The target is the bacterial transcriptional regulator MraZ.

Target sequence: MPGTETNEVIYYNSLFHHGVDEKRRVQIPAKWRPSQPDVEFTLILWPNGAQPDACLMVLPPAEMAALAEKIRQMSFADPKASALRRLLGSKSASCSLDKGGRICIPESMAKAVGIDKEAVMVGLVDRFEIWNPERYETVSAVDAALLPEAFKLI

Starting minibinder sequence: SKDKRFLRGILADIDRNVSRLNKSDDSDKIFRWLGQAQGDVAKGLKYARKRLGPEMSWEDILAYVQ

All structures and binding effects described here were predicted by computation, and none was measured.

## Mutant 1: Leu45→His

The mutation Leu45→His, in the binder's second helix, ranked far worse than the starting sequence, which remained the working design. Leucine had rested against Glu137 of the target, whereas the histidine mutant could not be placed reliably on MraZ. Although glutamate is charged at its tip, its methylene groups offer a nonpolar surface, which probably suited leucine better than a rigid, polar ring.

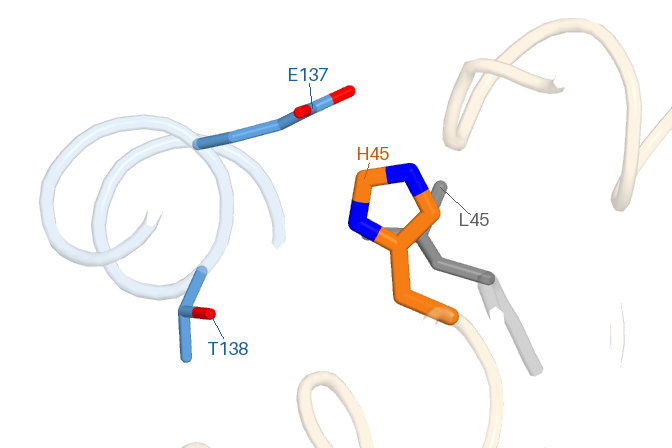
Leu45→His near target Glu137 and Thr138, with the old side chain in gray, the new one in orange and target residues in blue. These views use one predicted model apiece and draw its polar contacts as dashes; the text counts only contacts that most of the models share.

## Mutant 2: Arg49→Asp

Predicted binding was far weaker with Arg49→Asp, one turn farther along helix 2, and the mutation was dropped. Arginine had formed a salt bridge with target Glu137, and no dependable binding geometry emerged for the mutant. The charge reversal plausibly replaced an attraction with repulsion between two carboxylates.

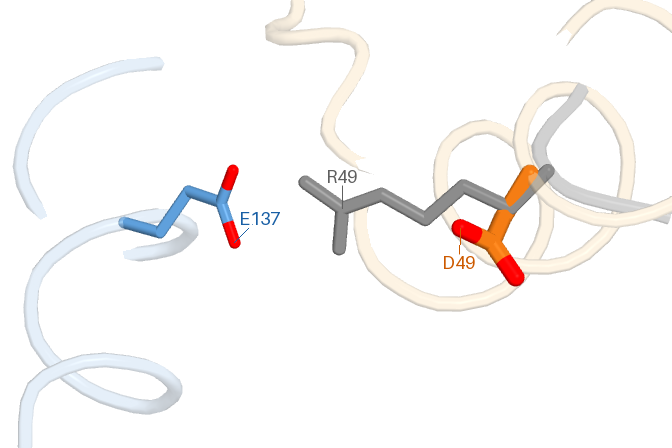
Arg49→Asp near target Glu137, with the mutant superimposed on the earlier design's pose.

## Mutant 3: Gln38→Glu

Gln38→Glu, also in helix 2, was disfavored by the calculation and set aside. Glutamine had made a hydrogen bond to Asn48 in a target loop while lying against target Val142. With glutamate, the binder's position was uncertain. Glutamate has nearly the same shape but lacks the amide's hydrogen-bond donor, and its charge may have been costly beside a nonpolar valine.

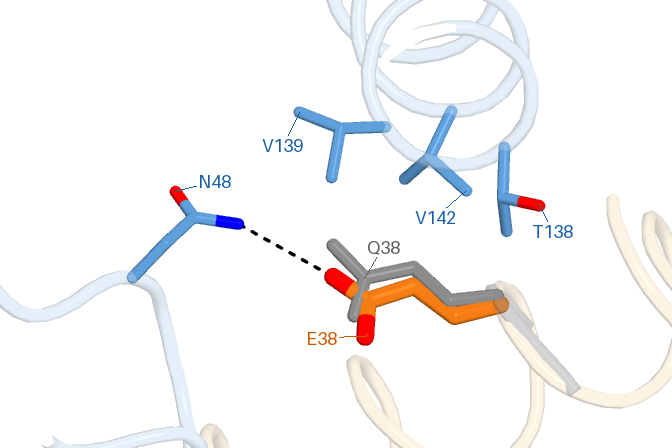
Gln38→Glu among target Asn48, Thr138, Val139 and Val142.

## Mutant 4: Lys4→Arg

Lys4→Arg, near the beginning of helix 1, left the ranking essentially unchanged. Neither side chain made a persistent contact with the target, and both are positively charged, so the exchange presumably altered little at the interface. The working design kept Lys4.

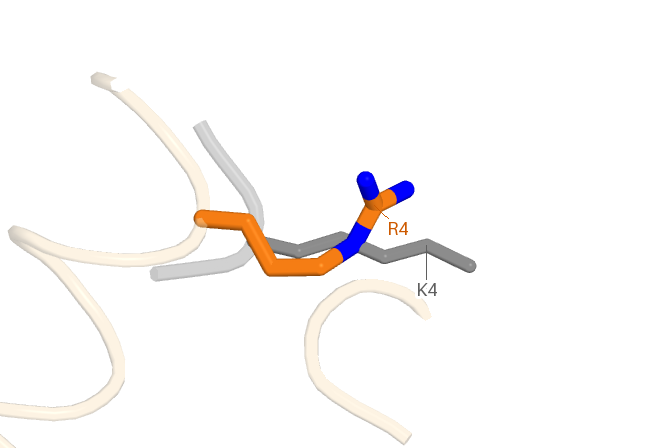
Lys4→Arg, with no target residue near enough to be shown.

## Mutant 5: Leu11→Lys

The helix 1 mutant Leu11→Lys ranked better and became the working design. Neither leucine nor lysine engaged MraZ consistently, so the contacts did not explain the gain. An effect on the binder's own fold or overall charge was possible but was not established.

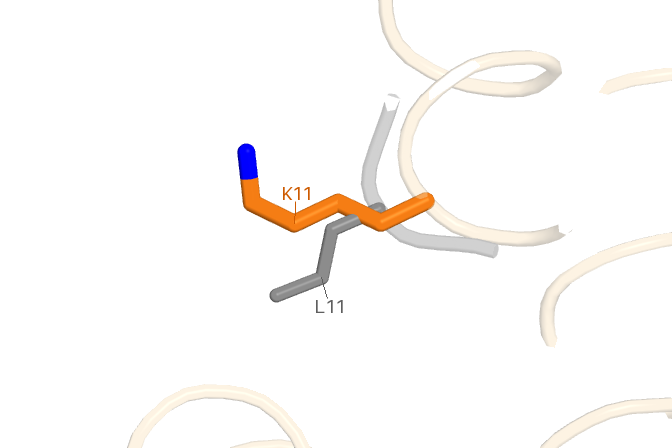
Leu11→Lys, with no target residue within drawing distance.

## Mutant 6: Leu34→Phe

Leu34→Phe, in helix 2, weakened predicted binding and was not retained. Leucine had touched Gly49 in the target loop. Phenylalanine kept that contact and also reached target Asn48, Val142 and Leu146. Elsewhere, binder Val18 gained contact with target Leu146, while binder Gln38 lost contact with target Val139. The larger ring may have shifted the neighboring packing, so that touching more of the target did not mean fitting it better.

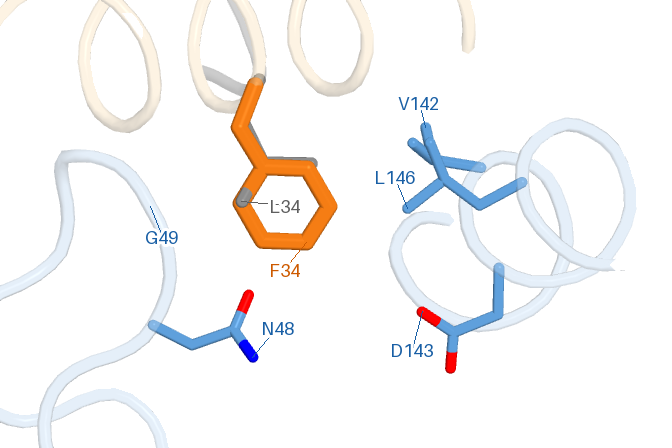
Leu34→Phe with target Asn48, Gly49, Val142, Asp143 and Leu146.

## Mutant 7: Leu21→Ile

The calculation favored Leu21→Ile in helix 1, and this mutation joined Lys11 in the working design. Both isomers lay against target Leu146, but in the mutant, binder Val18 reached that leucine too. Isoleucine branches closer to the backbone, and this change of shape may have let the helix settle more snugly against the hydrophobic patch.

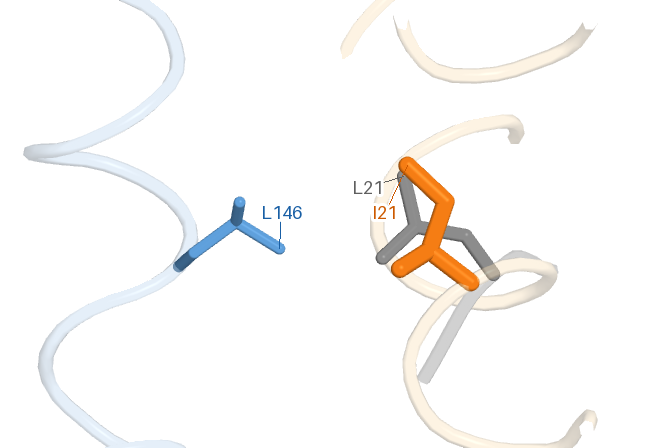
Leu21→Ile beside target Leu146.

## Mutant 8: Phe31→Asn

With Phe31→Asn in helix 2, predicted binding was stronger, and the mutation was carried forward with Lys11 and Ile21. Phenylalanine had only grazed Gly49 and Ala50 of the target loop, whereas asparagine sat against Gly49. Because glycine leaves its polar backbone accessible, a compact amide may have been a better neighbor there than a large hydrophobic group.

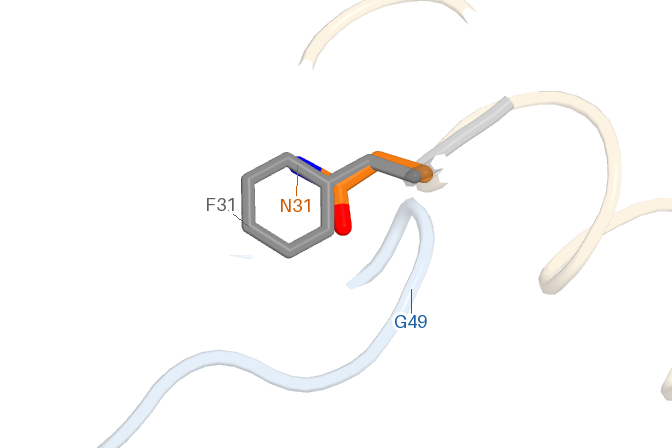
Phe31→Asn next to target Gly49.

## Mutant 9: Val41→Ser

Val41→Ser, in helix 2, ranked far below the working design and was rejected. Valine had fitted against target Thr138 and Ala141. Serine still touched Thr138 and formed a hydrogen bond to its backbone, but contact with Ala141 disappeared, as did that between binder Asn31 and target Gly49. The new hydrogen bond apparently could not repay the loss of nonpolar packing.

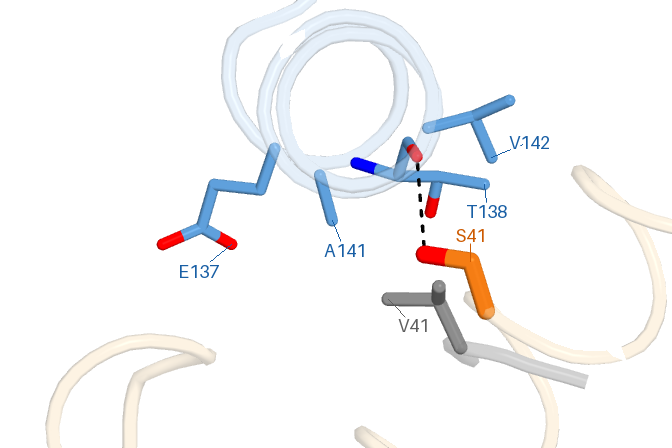
Val41→Ser among target Glu137, Thr138, Ala141 and Val142.

## Mutant 10: Asn22→Tyr

In helix 1, Asn22→Tyr was disfavored, so asparagine stayed. It had leaned on target Glu149. Tyrosine touched both Leu146 and Glu149 and made hydrogen bonds to the target backbone at Leu146, Glu149 and Ala150. These added contacts did not account for the poorer result, although stripping water from polar groups can cost more than new hydrogen bonds return.

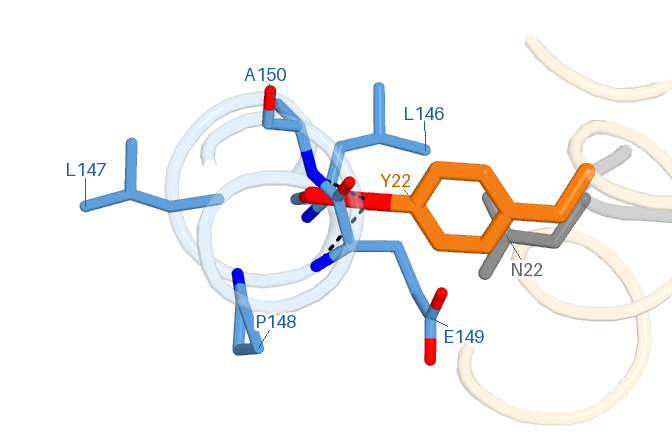
Asn22→Tyr alongside the target segment from Leu146 to Ala150.

## Mutant 11: Ala37→Tyr

Ala37→Tyr made predicted binding much weaker and was discarded. The alanine methyl group, on helix 2, had nestled against target Val142, and the tyrosine mutant gave no trustworthy model of the complex. Alanine often occupies places where helices approach closely, and there was probably too little room for an aromatic ring.

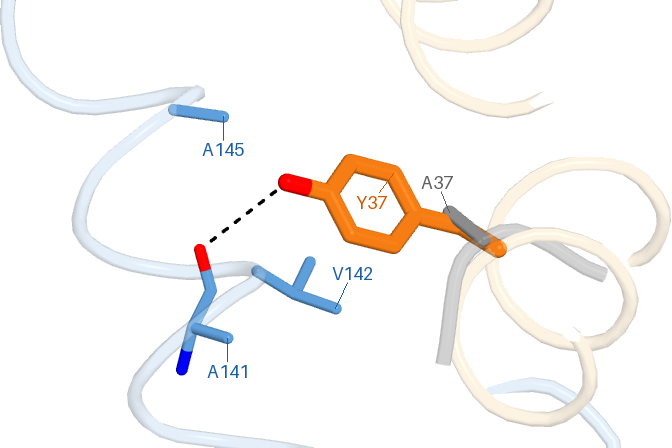
Ala37→Tyr near target Ala141, Val142 and Ala145.

## Mutant 12: Leu34→Trp

The helix 2 mutant Leu34→Trp ranked worse and was not adopted. In the working design, leucine now touched both Gly49 in the target loop and Val142 in the target helix. Tryptophan contacted Asn48 and Gly49 but gave up Val142. Together with the phenylalanine result, this suggested that the space between loop and helix suited a medium aliphatic side chain better than a broad aromatic one.

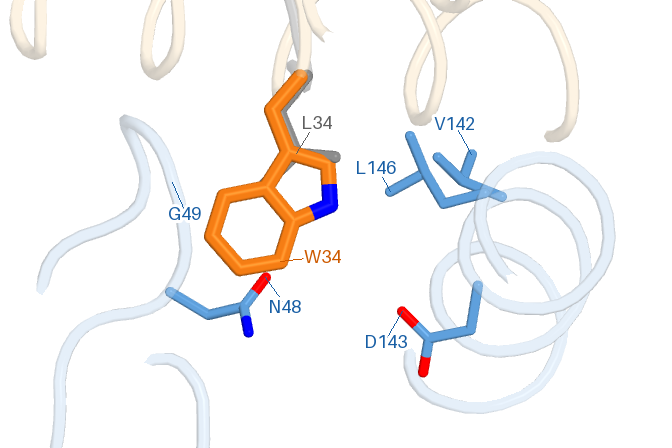
Leu34→Trp with target Asn48, Gly49, Val142, Asp143 and Leu146.

## Mutant 13: Trp58→Ile

The calculation strongly disfavored Trp58→Ile in helix 3, and tryptophan was kept. Both residues touched target Ala141, so the local contact alone did not explain the large effect. Binder Asn31, however, lost contact with target Gly49. The bulky indole may have helped to brace the binder's helices or set their angle against MraZ.

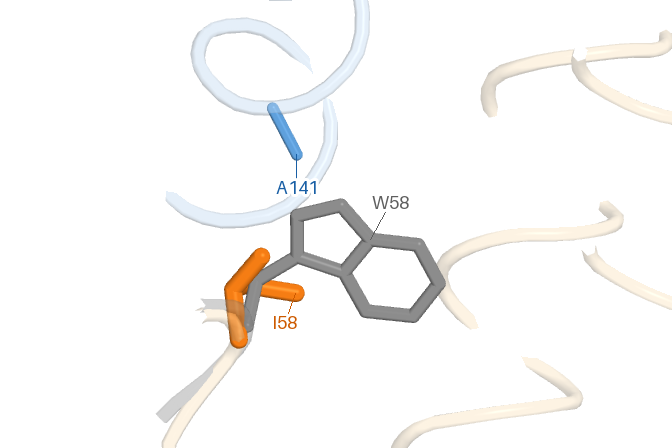
Trp58→Ile beside target Ala141.

## Mutant 14: Leu45→Tyr

Leu45→Tyr, in helix 2, gave weaker predicted binding, leaving the working design as it was. Tyrosine preserved leucine's contact with target Glu137, but binder Asn31 no longer met target Gly49. As with histidine, a flat ring bearing a polar group seemed a poor substitute for leucine, perhaps because it changed how the helix sat.

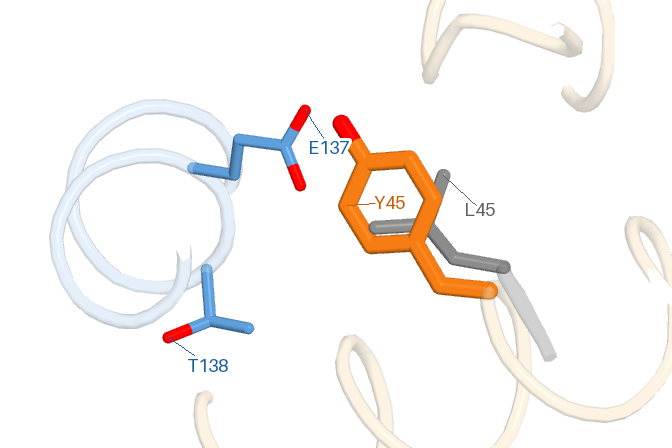
Leu45→Tyr near target Glu137 and Thr138.

## Mutant 15: Arg49→Asn

Arg49→Asn ranked worse, and arginine remained in helix 2. The short, neutral asparagine lost the salt bridge to target Glu137 and found no lasting partner on MraZ. A backbone hydrogen bond appeared between binder Trp58 and that glutamate but evidently did not compensate. The asparagine and aspartate mutants both pointed to the value of a long, positively charged side chain here.

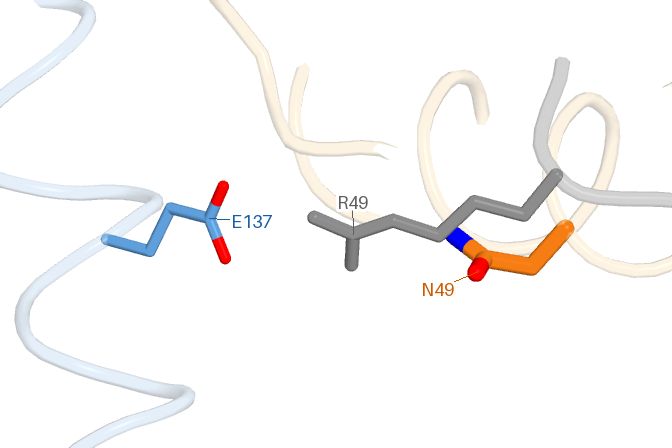
Arg49→Asn near target Glu137.

## Mutant 16: Val41→Asn

Predicted binding fell sharply with Val41→Asn in helix 2, and the mutation was dropped. Like serine, asparagine stayed against target Thr138 but lost Ala141, and binder Asn31 again parted from target Gly49. Since polar residues of different sizes behaved alike, valine's nonpolar, branched shape was probably what mattered.

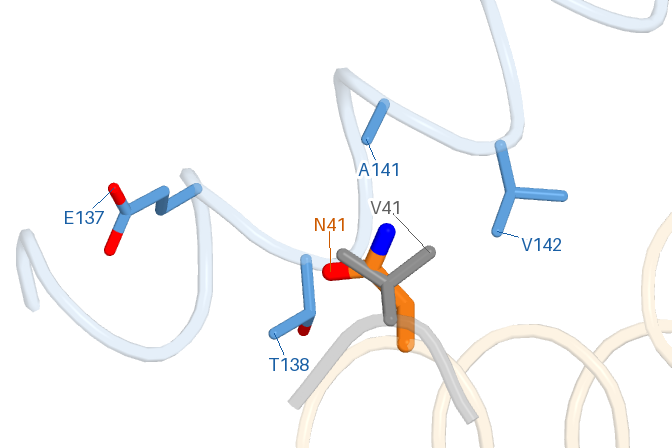
Val41→Asn among target Glu137, Thr138, Ala141 and Val142.

## Mutant 17: Arg16→Glu

The helix 1 mutant Arg16→Glu ranked about level with the working design and was not taken forward. Neither residue held a stable contact with MraZ. This probably explained why a charge reversal was tolerated here but not at binder position 49, where arginine had an acidic partner.

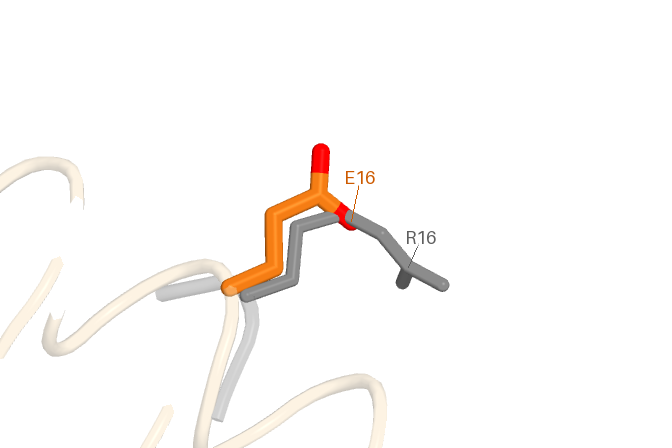
Arg16→Glu, with no target residue close enough to appear.

## Mutant 18: Asn31→Leu

Asn31→Leu, in helix 2, was disfavored by the calculation, and asparagine was retained. Both side chains lay against target Gly49, so the contacts did not distinguish them. Leucine is roughly similar to asparagine in shape but, like the original phenylalanine, is hydrophobic, which suggested that polarity was useful beside this loop.

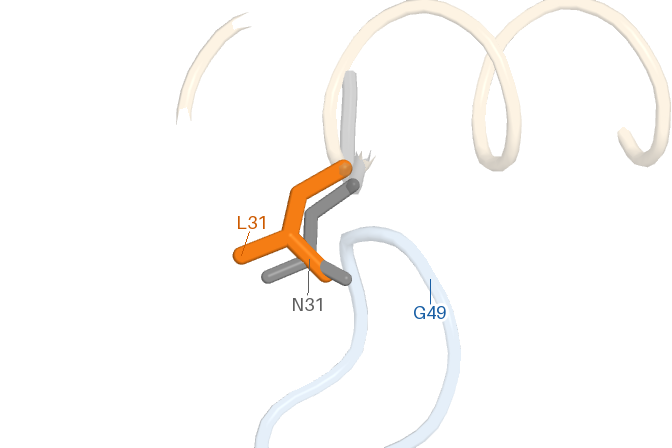
Asn31→Leu next to target Gly49.

## The final design

The best design overall was mutant 8, which carried Leu11→Lys + Leu21→Ile + Phe31→Asn. It ranked far better than the starting sequence, and its interface was predicted with confidence.

Final sequence: SKDKRFLRGIKADIDRNVSRINKSDDSDKINRWLGQAQGDVAKGLKYARKRLGPEMSWEDILAYVQ

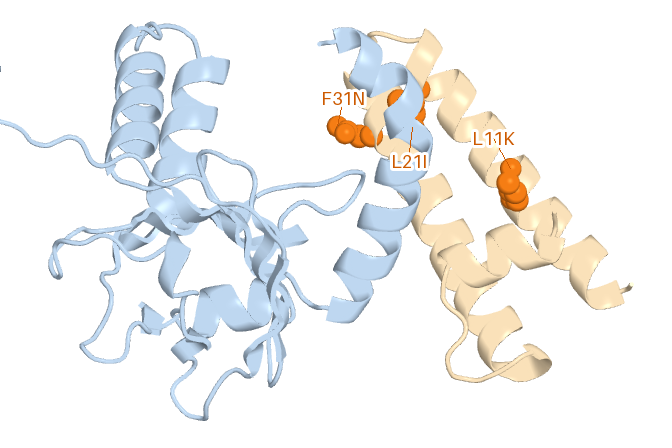
The final complex, with the target in pale blue, the binder in pale orange and the side chains that differ from the start as orange spheres.

## What the predictions favored

Against MraZ, the predictions favored closely fitted nonpolar side chains along the target's helical surface. On binder helix 2, these were a medium aliphatic Leu34 between target Gly49 and Val142, a small Ala37 against Val142, a branched Val41 against Thr138 and Ala141, and Leu45 against Glu137. Helix 3 supplied the large Trp58 at target Ala141. On helix 1, isoleucine was preferred to leucine at position 21 against target Leu146, while binder Val18, which was never varied, covered target Ala145 and Leu146.

Polar residues were favored at specific sites: binder Arg49 for its salt bridge to target Glu137, neutral Gln38 for its hydrogen bond to target Asn48, and compact Asn31 and Asn22 beside target Gly49 and Glu149, respectively. Among binder positions without persistent target contacts, lysine was preferred to leucine at 11, and the mutations at 4 and 16 made little difference.

The calculations argued against aromatic replacements at binder positions 22, 34, 37 and 45, hydrophobic residues at 31, polar residues at 41, a negative charge at 38, loss of the positive charge at 49 and a smaller side chain at 58. Added contacts or hydrogen bonds did not by themselves strengthen predicted binding, which appeared to depend more on matching each side chain's size and polarity to its site.